# Reading a Binder Interface on the Chaperone SycN

## The target and its site

The target is SycN from Chitinimonas, a type III secretion chaperone; such chaperones look after secreted proteins before export. The sequence used may be only one domain of it.

Target sequence: MSWSAQTLSDFGRQMGMEDLSFNHNGVARFDFADGGSMGIELKSEVVLIYLIRPLGYHGETARQKALRLADRRQGWSMPIQVGCMGANKLIFLTRLPERSFTLPALEEALDLLNRLHQMAQDGR

The binder is a 75-residue miniprotein with three strands and two helices.

Starting design: MKRKRYRIRIFYMDDDGSINEFVMNVTDDDDDLKELYNKLKKFSNKGKLVAIDIDTDDDDDDEEILKLLMKVLKL

The predicted pose of the binder on its target:
Amino acid sequence: MSWSAQTLSDFGRQMGMEDLSFNHNGVARFDFADGGSMGIELKSEVVLIYLIRPLGYHGETARQKALRLADRRQGWSMPIQVGCMGANKLIFLTRLPERSFTLPALEEALDLLNRLHQMAQDGR
Amino acid sequence: MKRKRYRIRIFYMDDDGSINEFVMNVTDDDDDLKELYNKLKKFSNKGKLVAIDIDTDDDDDDEEILKLLMKVLKL
């Protein structure tokens, strides 16, 4: 088992997601009941981590705030990319170097992505 | 005089559900911006566009590229 697979296995056990595993393309994805999703993808020298959430009633304002939040001049602890999945979902992505893909680093990344979603969709 | 140079990463989803990236380098030249807009619009209309990242060599702001990205990301 690779270090990446071990980290994902540890995360899954800790979160109660026993069927979370990488597929043949190196993609692990978990869908939430609210229509959002979490994804982790093994790339050549990096691990891509992303969080997808439905846009609320004020989706245009949320998209504008998300663009500003993803600006690298905000000084986040890791690089942030923003986008949309179809018409009604917002995505934030980050990446870790493969050798930095540990349980604490994964948890930090997901905490940041969740905070970004909260800031983008909390009113003003 | 140097033109501002931007590295644009376009994240898109392939048929297997994997997120991939396409990288293009653009300046603030009108032809480059139109090509960027057309590329982004094509991915967005097909539902494949996921995310966009902009990197620049300096701390320069260019509202023109940001306006184009906001237009595409309004979706």

The target site combines strands and a helix. Its strands offer greasy residues such as Leu48, Val82, Met85, Ile91 and Leu93, while its helix and the following loop carry Leu67 among many charged residues, including Arg68, Arg72 and Arg73. Both the poses and the binding effects here are computed from models, and no experiment has tested them.

The starting design is the first template, and it has no pose the model is sure of. Each variant is compared with the current template and replaces it only if it ranks higher.

## Outer strands and the acidic loop

What might F11R + D61G do? Phe11 is on the binder's strand 1 and Asp61 in its acidic loop. With no trustworthy pose, their contacts are unknown.

Prediction: affinity is about the same, so the template stays. Arg11 is modelled hydrogen-bonding to the target's Gln81 and packing against Gln81 and Leu93, but it also sits near the target's Arg95. That repulsion may cancel the gain. Gly61 has no lasting target contact.

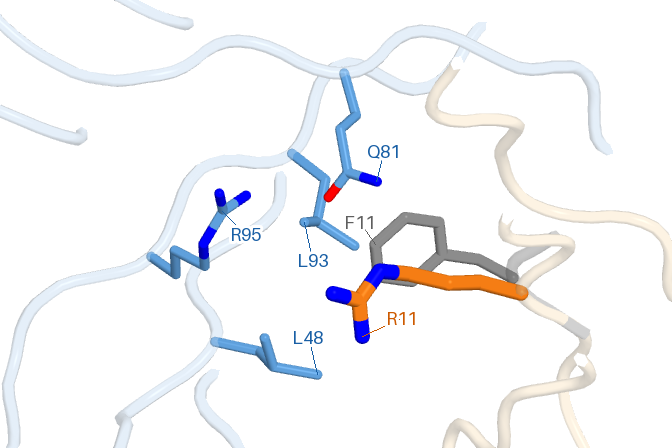
Close-up of F11R, with the old side chain gray, the new one orange, and the target's Leu48, Gln81, Leu93 and Arg95 blue. In every panel, a dashed line is a polar contact in that particular model; the discussion ignores those that don't recur across predictions.

What of A51M + D55Y, both on the binder's strand 3? The template still gives no reliable contacts for Ala51 or Asp55.

Prediction: the variant ranks level with the template, which is kept. It has no dependable pose either, so the contacts cannot explain the result.

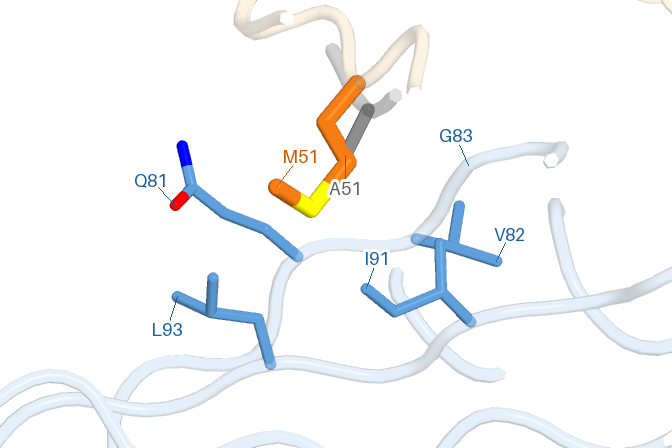
Close-up of A51M near the target's Gln81, Val82, Gly83, Ile91 and Leu93.

How does S18T + D61P compare? Ser18 is on strand 2, and Asp61 is the loop residue met before. Neither has a known contact in the template.

Prediction: the variant is a better predicted binder and becomes the template. A confident pose now appears, in which Thr18 packs against the target's Glu41 and Pro61 lightly meets Asp71 and Arg73. Proline's rigidity may help steady the loop, though the two mutations are not separated.

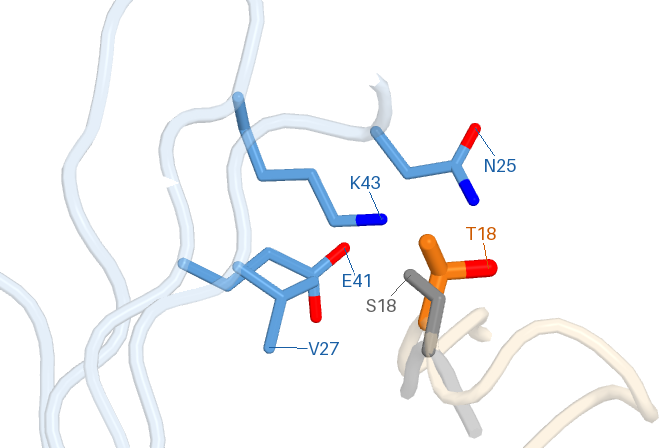
Close-up of S18T with the target's Asn25, Val27, Glu41 and Lys43.

## The strand core

What follows from G17W + V50H? Gly17, on strand 2, lightly touches the target's Val27 and Glu41. Val50, on strand 3, pairs backbone to backbone with the target's Gly83 and Cys84, and its side chain packs against Met85 and Ile91.

Prediction: affinity is lower, and the template stays. The variant has no confident pose, so its new contacts are unknown. One plausible reason is that histidine is more polar than valine beside Met85 and Ile91; tryptophan's share is unresolved.

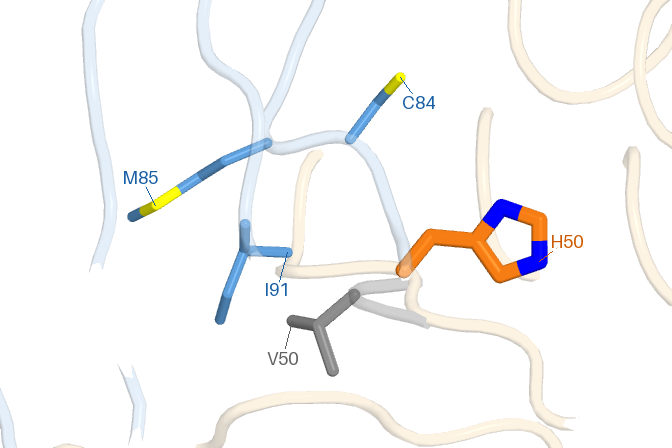
Close-up of V50H with the target's Cys84, Met85 and Ile91.

Does E21R + I54G matter? Glu21, on strand 2, has no lasting target contact. Ile54, on strand 3, uses its backbone to hydrogen-bond to the target's Arg72.

Prediction: the modelled interface deteriorates, and the template is kept. No reliable pose shows what replaces the old contacts. Glycine still has a backbone, but its flexibility may loosen the strand.

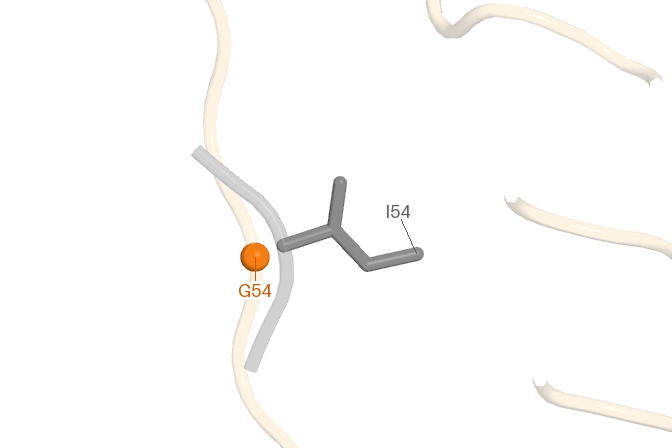
Close-up of I54G, where no target residue is close enough to be drawn.

What about I19Q + A51I? Ile19, on strand 2, hydrogen-bonds through its backbone to the target's Glu41 and Lys43 while its side chain packs against Leu48 and Tyr50. Ala51 packs against the target's Gln81, Val82 and Leu93.

Prediction: affinity falls sharply, leaving the template in place. The variant's pose is not trustworthy. Glutamine's polarity probably suits Leu48 poorly, but the bulkier Ile51 could also contribute.

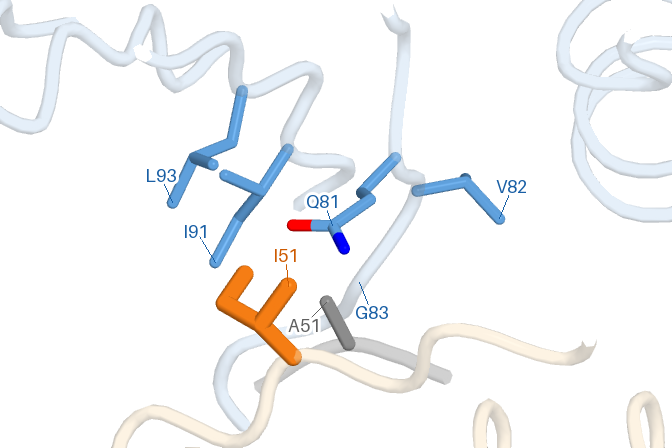
Close-up of A51I near the target's Gln81, Val82, Gly83, Ile91 and Leu93.

And F11A + I19E? Phe11 packs against the target's Gln81, while Ile19 keeps the backbone bonds and greasy contacts just described.

Prediction: this is a far poorer predicted binder, and the template remains. Again there is no confident pose to read. A likely reason is that glutamate puts a charge where isoleucine meets Leu48; the loss of Phe11's ring may add to the harm.

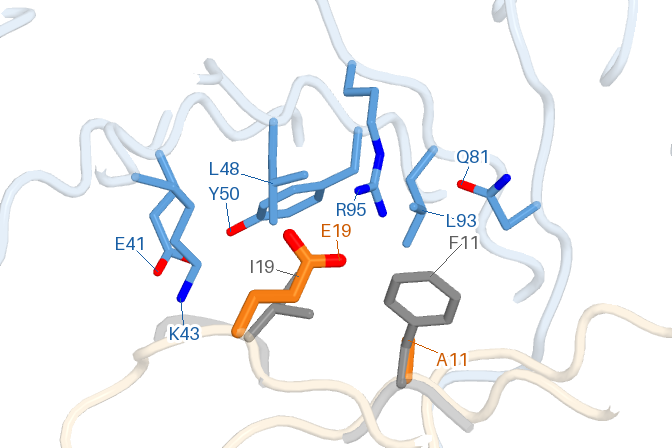
F11A and I19E laid onto the earlier design's pose, with the target's Glu41, Lys43, Leu48, Tyr50, Gln81, Leu93 and Arg95.

## Where strand 3 and helix 2 meet the target

What does D53H + M70Q change? Asp53, on strand 3, packs against the target's Gln81. Met70, on helix 2, packs against the target's Arg63, Gln64 and Leu67.

Prediction: the variant ranks lower, so the template holds. Its pose is uncertain. Glutamine is less greasy than methionine, which may weaken the contact with Leu67, but His53 cannot be ruled out as a cause.

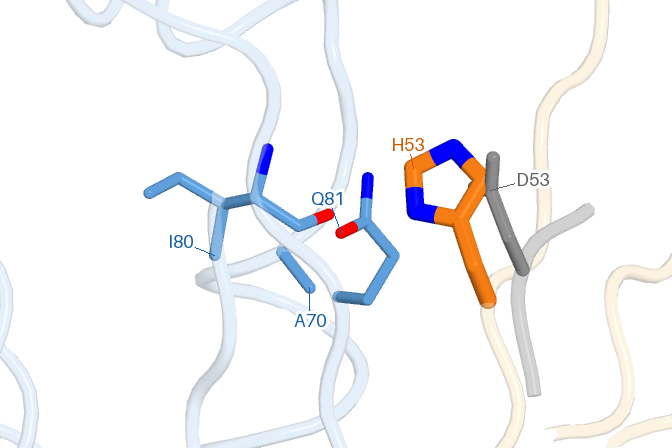
Close-up of D53H with the target's Ala70, Ile80 and Gln81.

How does D55K + T56W fare? Asp55 forms a salt bridge with the target's Arg72, and Thr56 hydrogen-bonds to that same arginine through its backbone.

Prediction: affinity barely moves, and the template stays. Lys55 now packs against Arg72, Trp56 brushes Asp71 and Arg73, and the backbone of the binder's Asp58 gains a hydrogen bond to Arg73. The new contacts may offset the lost salt bridge.

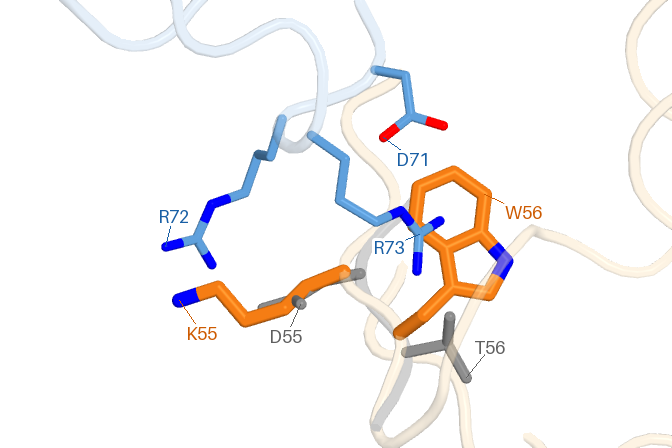
Close-up of D55K and T56W with the target's Asp71, Arg72 and Arg73.

What might two aromatics on helix 2, L66Y + L73W, do? Leu66 lightly touches the target's Leu67, while Leu73 packs against Leu67 and Gly83.

Prediction: affinity rises, and this variant becomes the template. Tyr66 packs against the target's Leu67 and Arg68 and hydrogen-bonds to Asp71; Trp73 extends its packing to Cys84. Elsewhere, the binder's Asp16 gains a backbone bond to Asn25, and its Glu63 a salt bridge with Arg68. The larger aromatic surfaces plausibly help, but the model does not divide the credit.

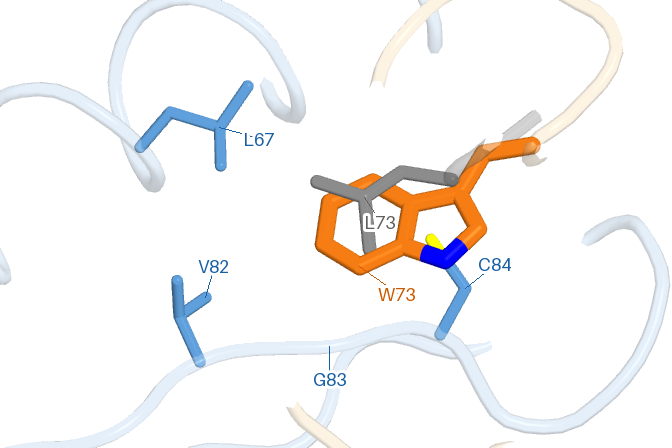
Close-up of L73W with the target's Leu67, Val82, Gly83 and Cys84.

Does D53G + D55E improve on that? Both aspartates form salt bridges with the target's Arg72; Asp53 also packs against Gln81, and Asp55 against Arg72 itself.

Prediction: the modelled interface improves, and the template moves on again. Gly53 only grazes Gln81, while Glu55 bridges to Arg95 instead. The binder's Arg9 now packs against Arg95 and its Phe11 against Leu93, although Val50 loses its backbone pairing with Cys84. Glutamate's longer, still negative side chain may favor the new partner; the effect of Gly53 is not isolated.

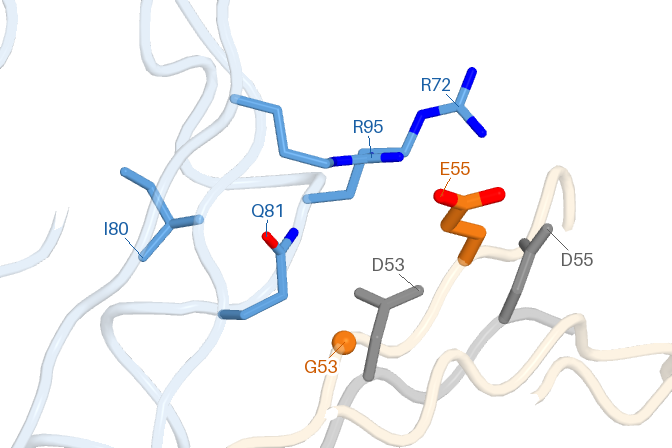
Close-up of D53G and D55E with the target's Arg72, Ile80, Gln81 and Arg95.

## Helix 2 and its neighboring strands

What about R9Q + M70H? Arg9, on strand 1, packs against the target's Arg95 despite their like charges. Met70 packs against the target's Gln64 and Leu67.

Prediction: the variant is a poorer predicted binder, and the template stays. Gln9 makes only slight contact with Gln81 and Arg95, and His70 keeps Gln64 but not Leu67. New salt bridges, from the binder's Glu21 to Arg95 and Asp60 to Arg73, do not make up the difference. Losing a greasy contact at position 70 may be part of the cause.

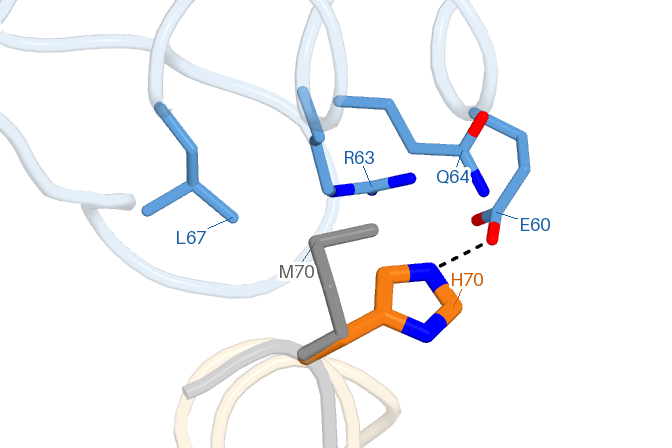
Close-up of M70H with the target's Glu60, Arg63, Gln64 and Leu67.

What if helix 2 takes Y66L + M70D? Tyr66 packs against the target's Leu67 and Arg68 and hydrogen-bonds to Asp71; Met70 again covers Gln64 and Leu67.

Prediction: affinity is much lower, and the template is retained. Leu66 packs only against Arg68, Asp70 lies near the target's like-charged Glu60, and Arg9 no longer packs against Arg95. Repulsion at Glu60 and the loss of tyrosine's hydrogen bond are both plausible causes.

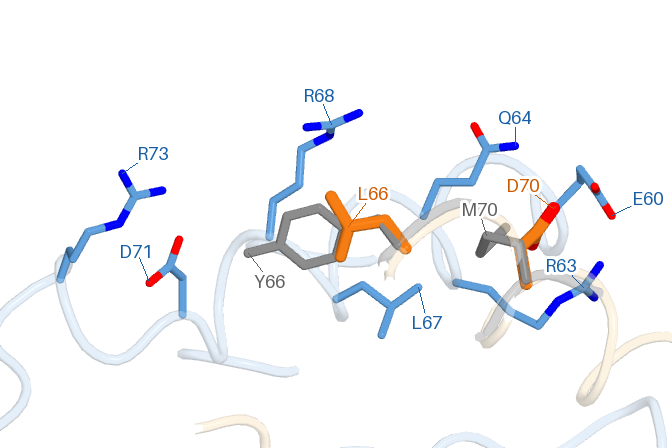
Close-up of Y66L and M70D with the target's Glu60, Arg63, Gln64, Leu67, Arg68, Asp71 and Arg73.

How does N20Q + I52N compare? Asn20, on strand 2, hydrogen-bonds to the target's Lys43. Ile52, on strand 3, pairs backbone to backbone with Val82.

Prediction: the variant ranks lower, and the template is unchanged. Gln20 merely grazes Lys43, while Asn52 keeps the Val82 pairing. Other contacts shift both ways: Val50, Gly53 and Asp60 gain hydrogen bonds or salt bridges, whereas Phe11 loses packing on Arg95 and Asp16 its bond to Asn25. The weakened Lys43 contact may matter, but the contacts do not settle it.

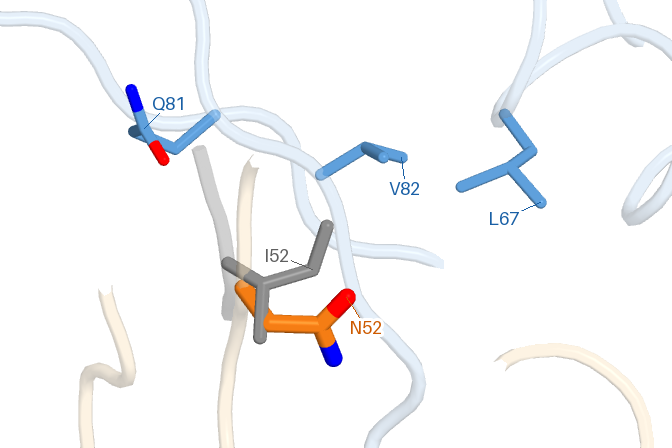
Close-up of I52N with the target's Leu67, Gln81 and Val82.

## Helix 1 and the turn beside strand 3

What does E21S + S44R do? Glu21 lightly touches the target's Arg95, and Ser44, on helix 1, has no lasting target contact.

Prediction: affinity is higher, and the variant becomes the template. Arg44's side chain hydrogen-bonds to the target's backbone at Cys84 and Gly86. Ser21 makes no steady contact, and Ile19 loses packing on Leu93. Arginine's long, polar side chain probably helps, though E21S is not tested apart from it.

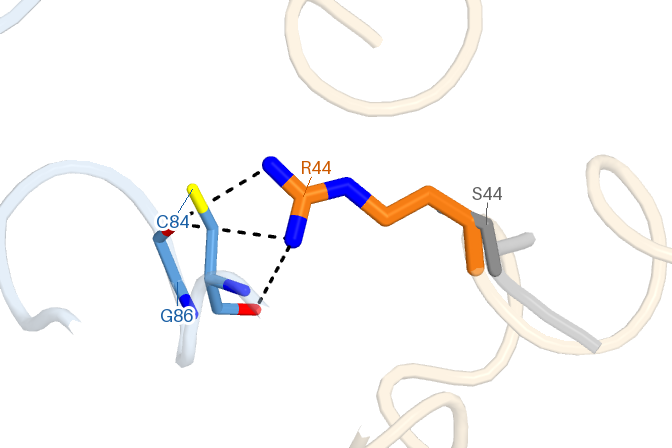
Close-up of S44R with the target's Cys84 and Gly86.

And L49W + L69F? Leu49, in the loop before strand 3, lightly touches the target's Cys84 and Met85; Leu69, on helix 2, packs against Leu67.

Prediction: affinity drops steeply, and the template stands. Trp49 packs against Met85 and Ile91, Phe69 keeps Leu67, and Ile19 regains Leu93, yet Arg44 loses both backbone hydrogen bonds. The bulk of tryptophan may disturb that nearby contact, but Phe69 could also play a part.

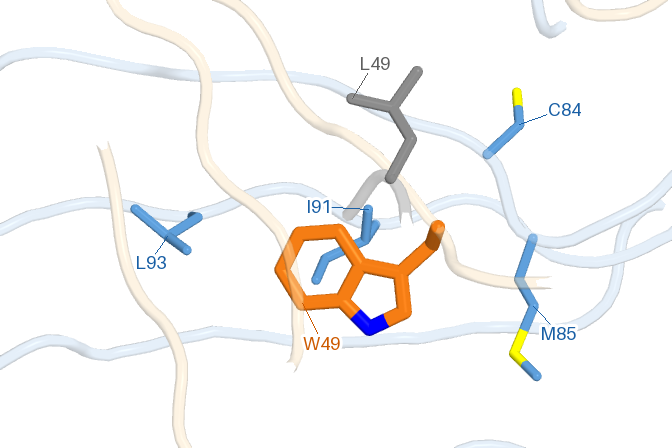
Close-up of L49W with the target's Cys84, Met85, Ile91 and Leu93.

## What this target wants from a binder

The overall best is the variant carrying E21S + S44R on top of the earlier accepted mutations. Its predicted affinity is far higher than the starting design's, and its modelled pose is confident.

Final design: MKRKRYRIRIFYMDDDGTINSFVMNVTDDDDDLKELYNKLKKFRNKGKLVAIGIETDDDDPDEEIYKLLMKVWKL

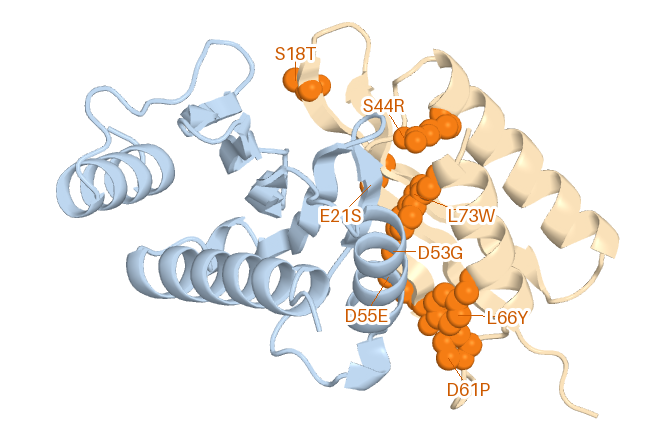
The whole final complex, with the target pale blue, the binder pale orange, and the side chains that differ from the start shown as orange spheres.

On the strands, the predictions favor a greasy residue at 19, facing the target's Leu48 and Tyr50: both polar replacements sit in variants that fall far, though each has a partner mutation. Valine at 50 and small alanine at 51 also belong to the best design, and their tested replacements bring no gain.

On helix 2, the predictions favor tyrosine at 66 and tryptophan at 73 around the target's Leu67, with methionine at 70. Glutamine, histidine and aspartate at 70 all occur in lower-ranked variants, and aspartate brings a clash of charge with Glu60.

Around the target's arginines, acidic residues are useful: the binder's Asp60 pairs with Arg73 and its Glu63 with Arg68. Position 55 is less clear-cut, since lysine there, alongside T56W, costs little. Arginine at 44 suits the exposed backbone at Cys84 and Gly86.

What the predictions advise against is polarity at greasy contacts, negative charge near Glu60, and extra bulk at 49 that might unseat Arg44. Because mutations are tested in pairs, these remain leads to test one at a time.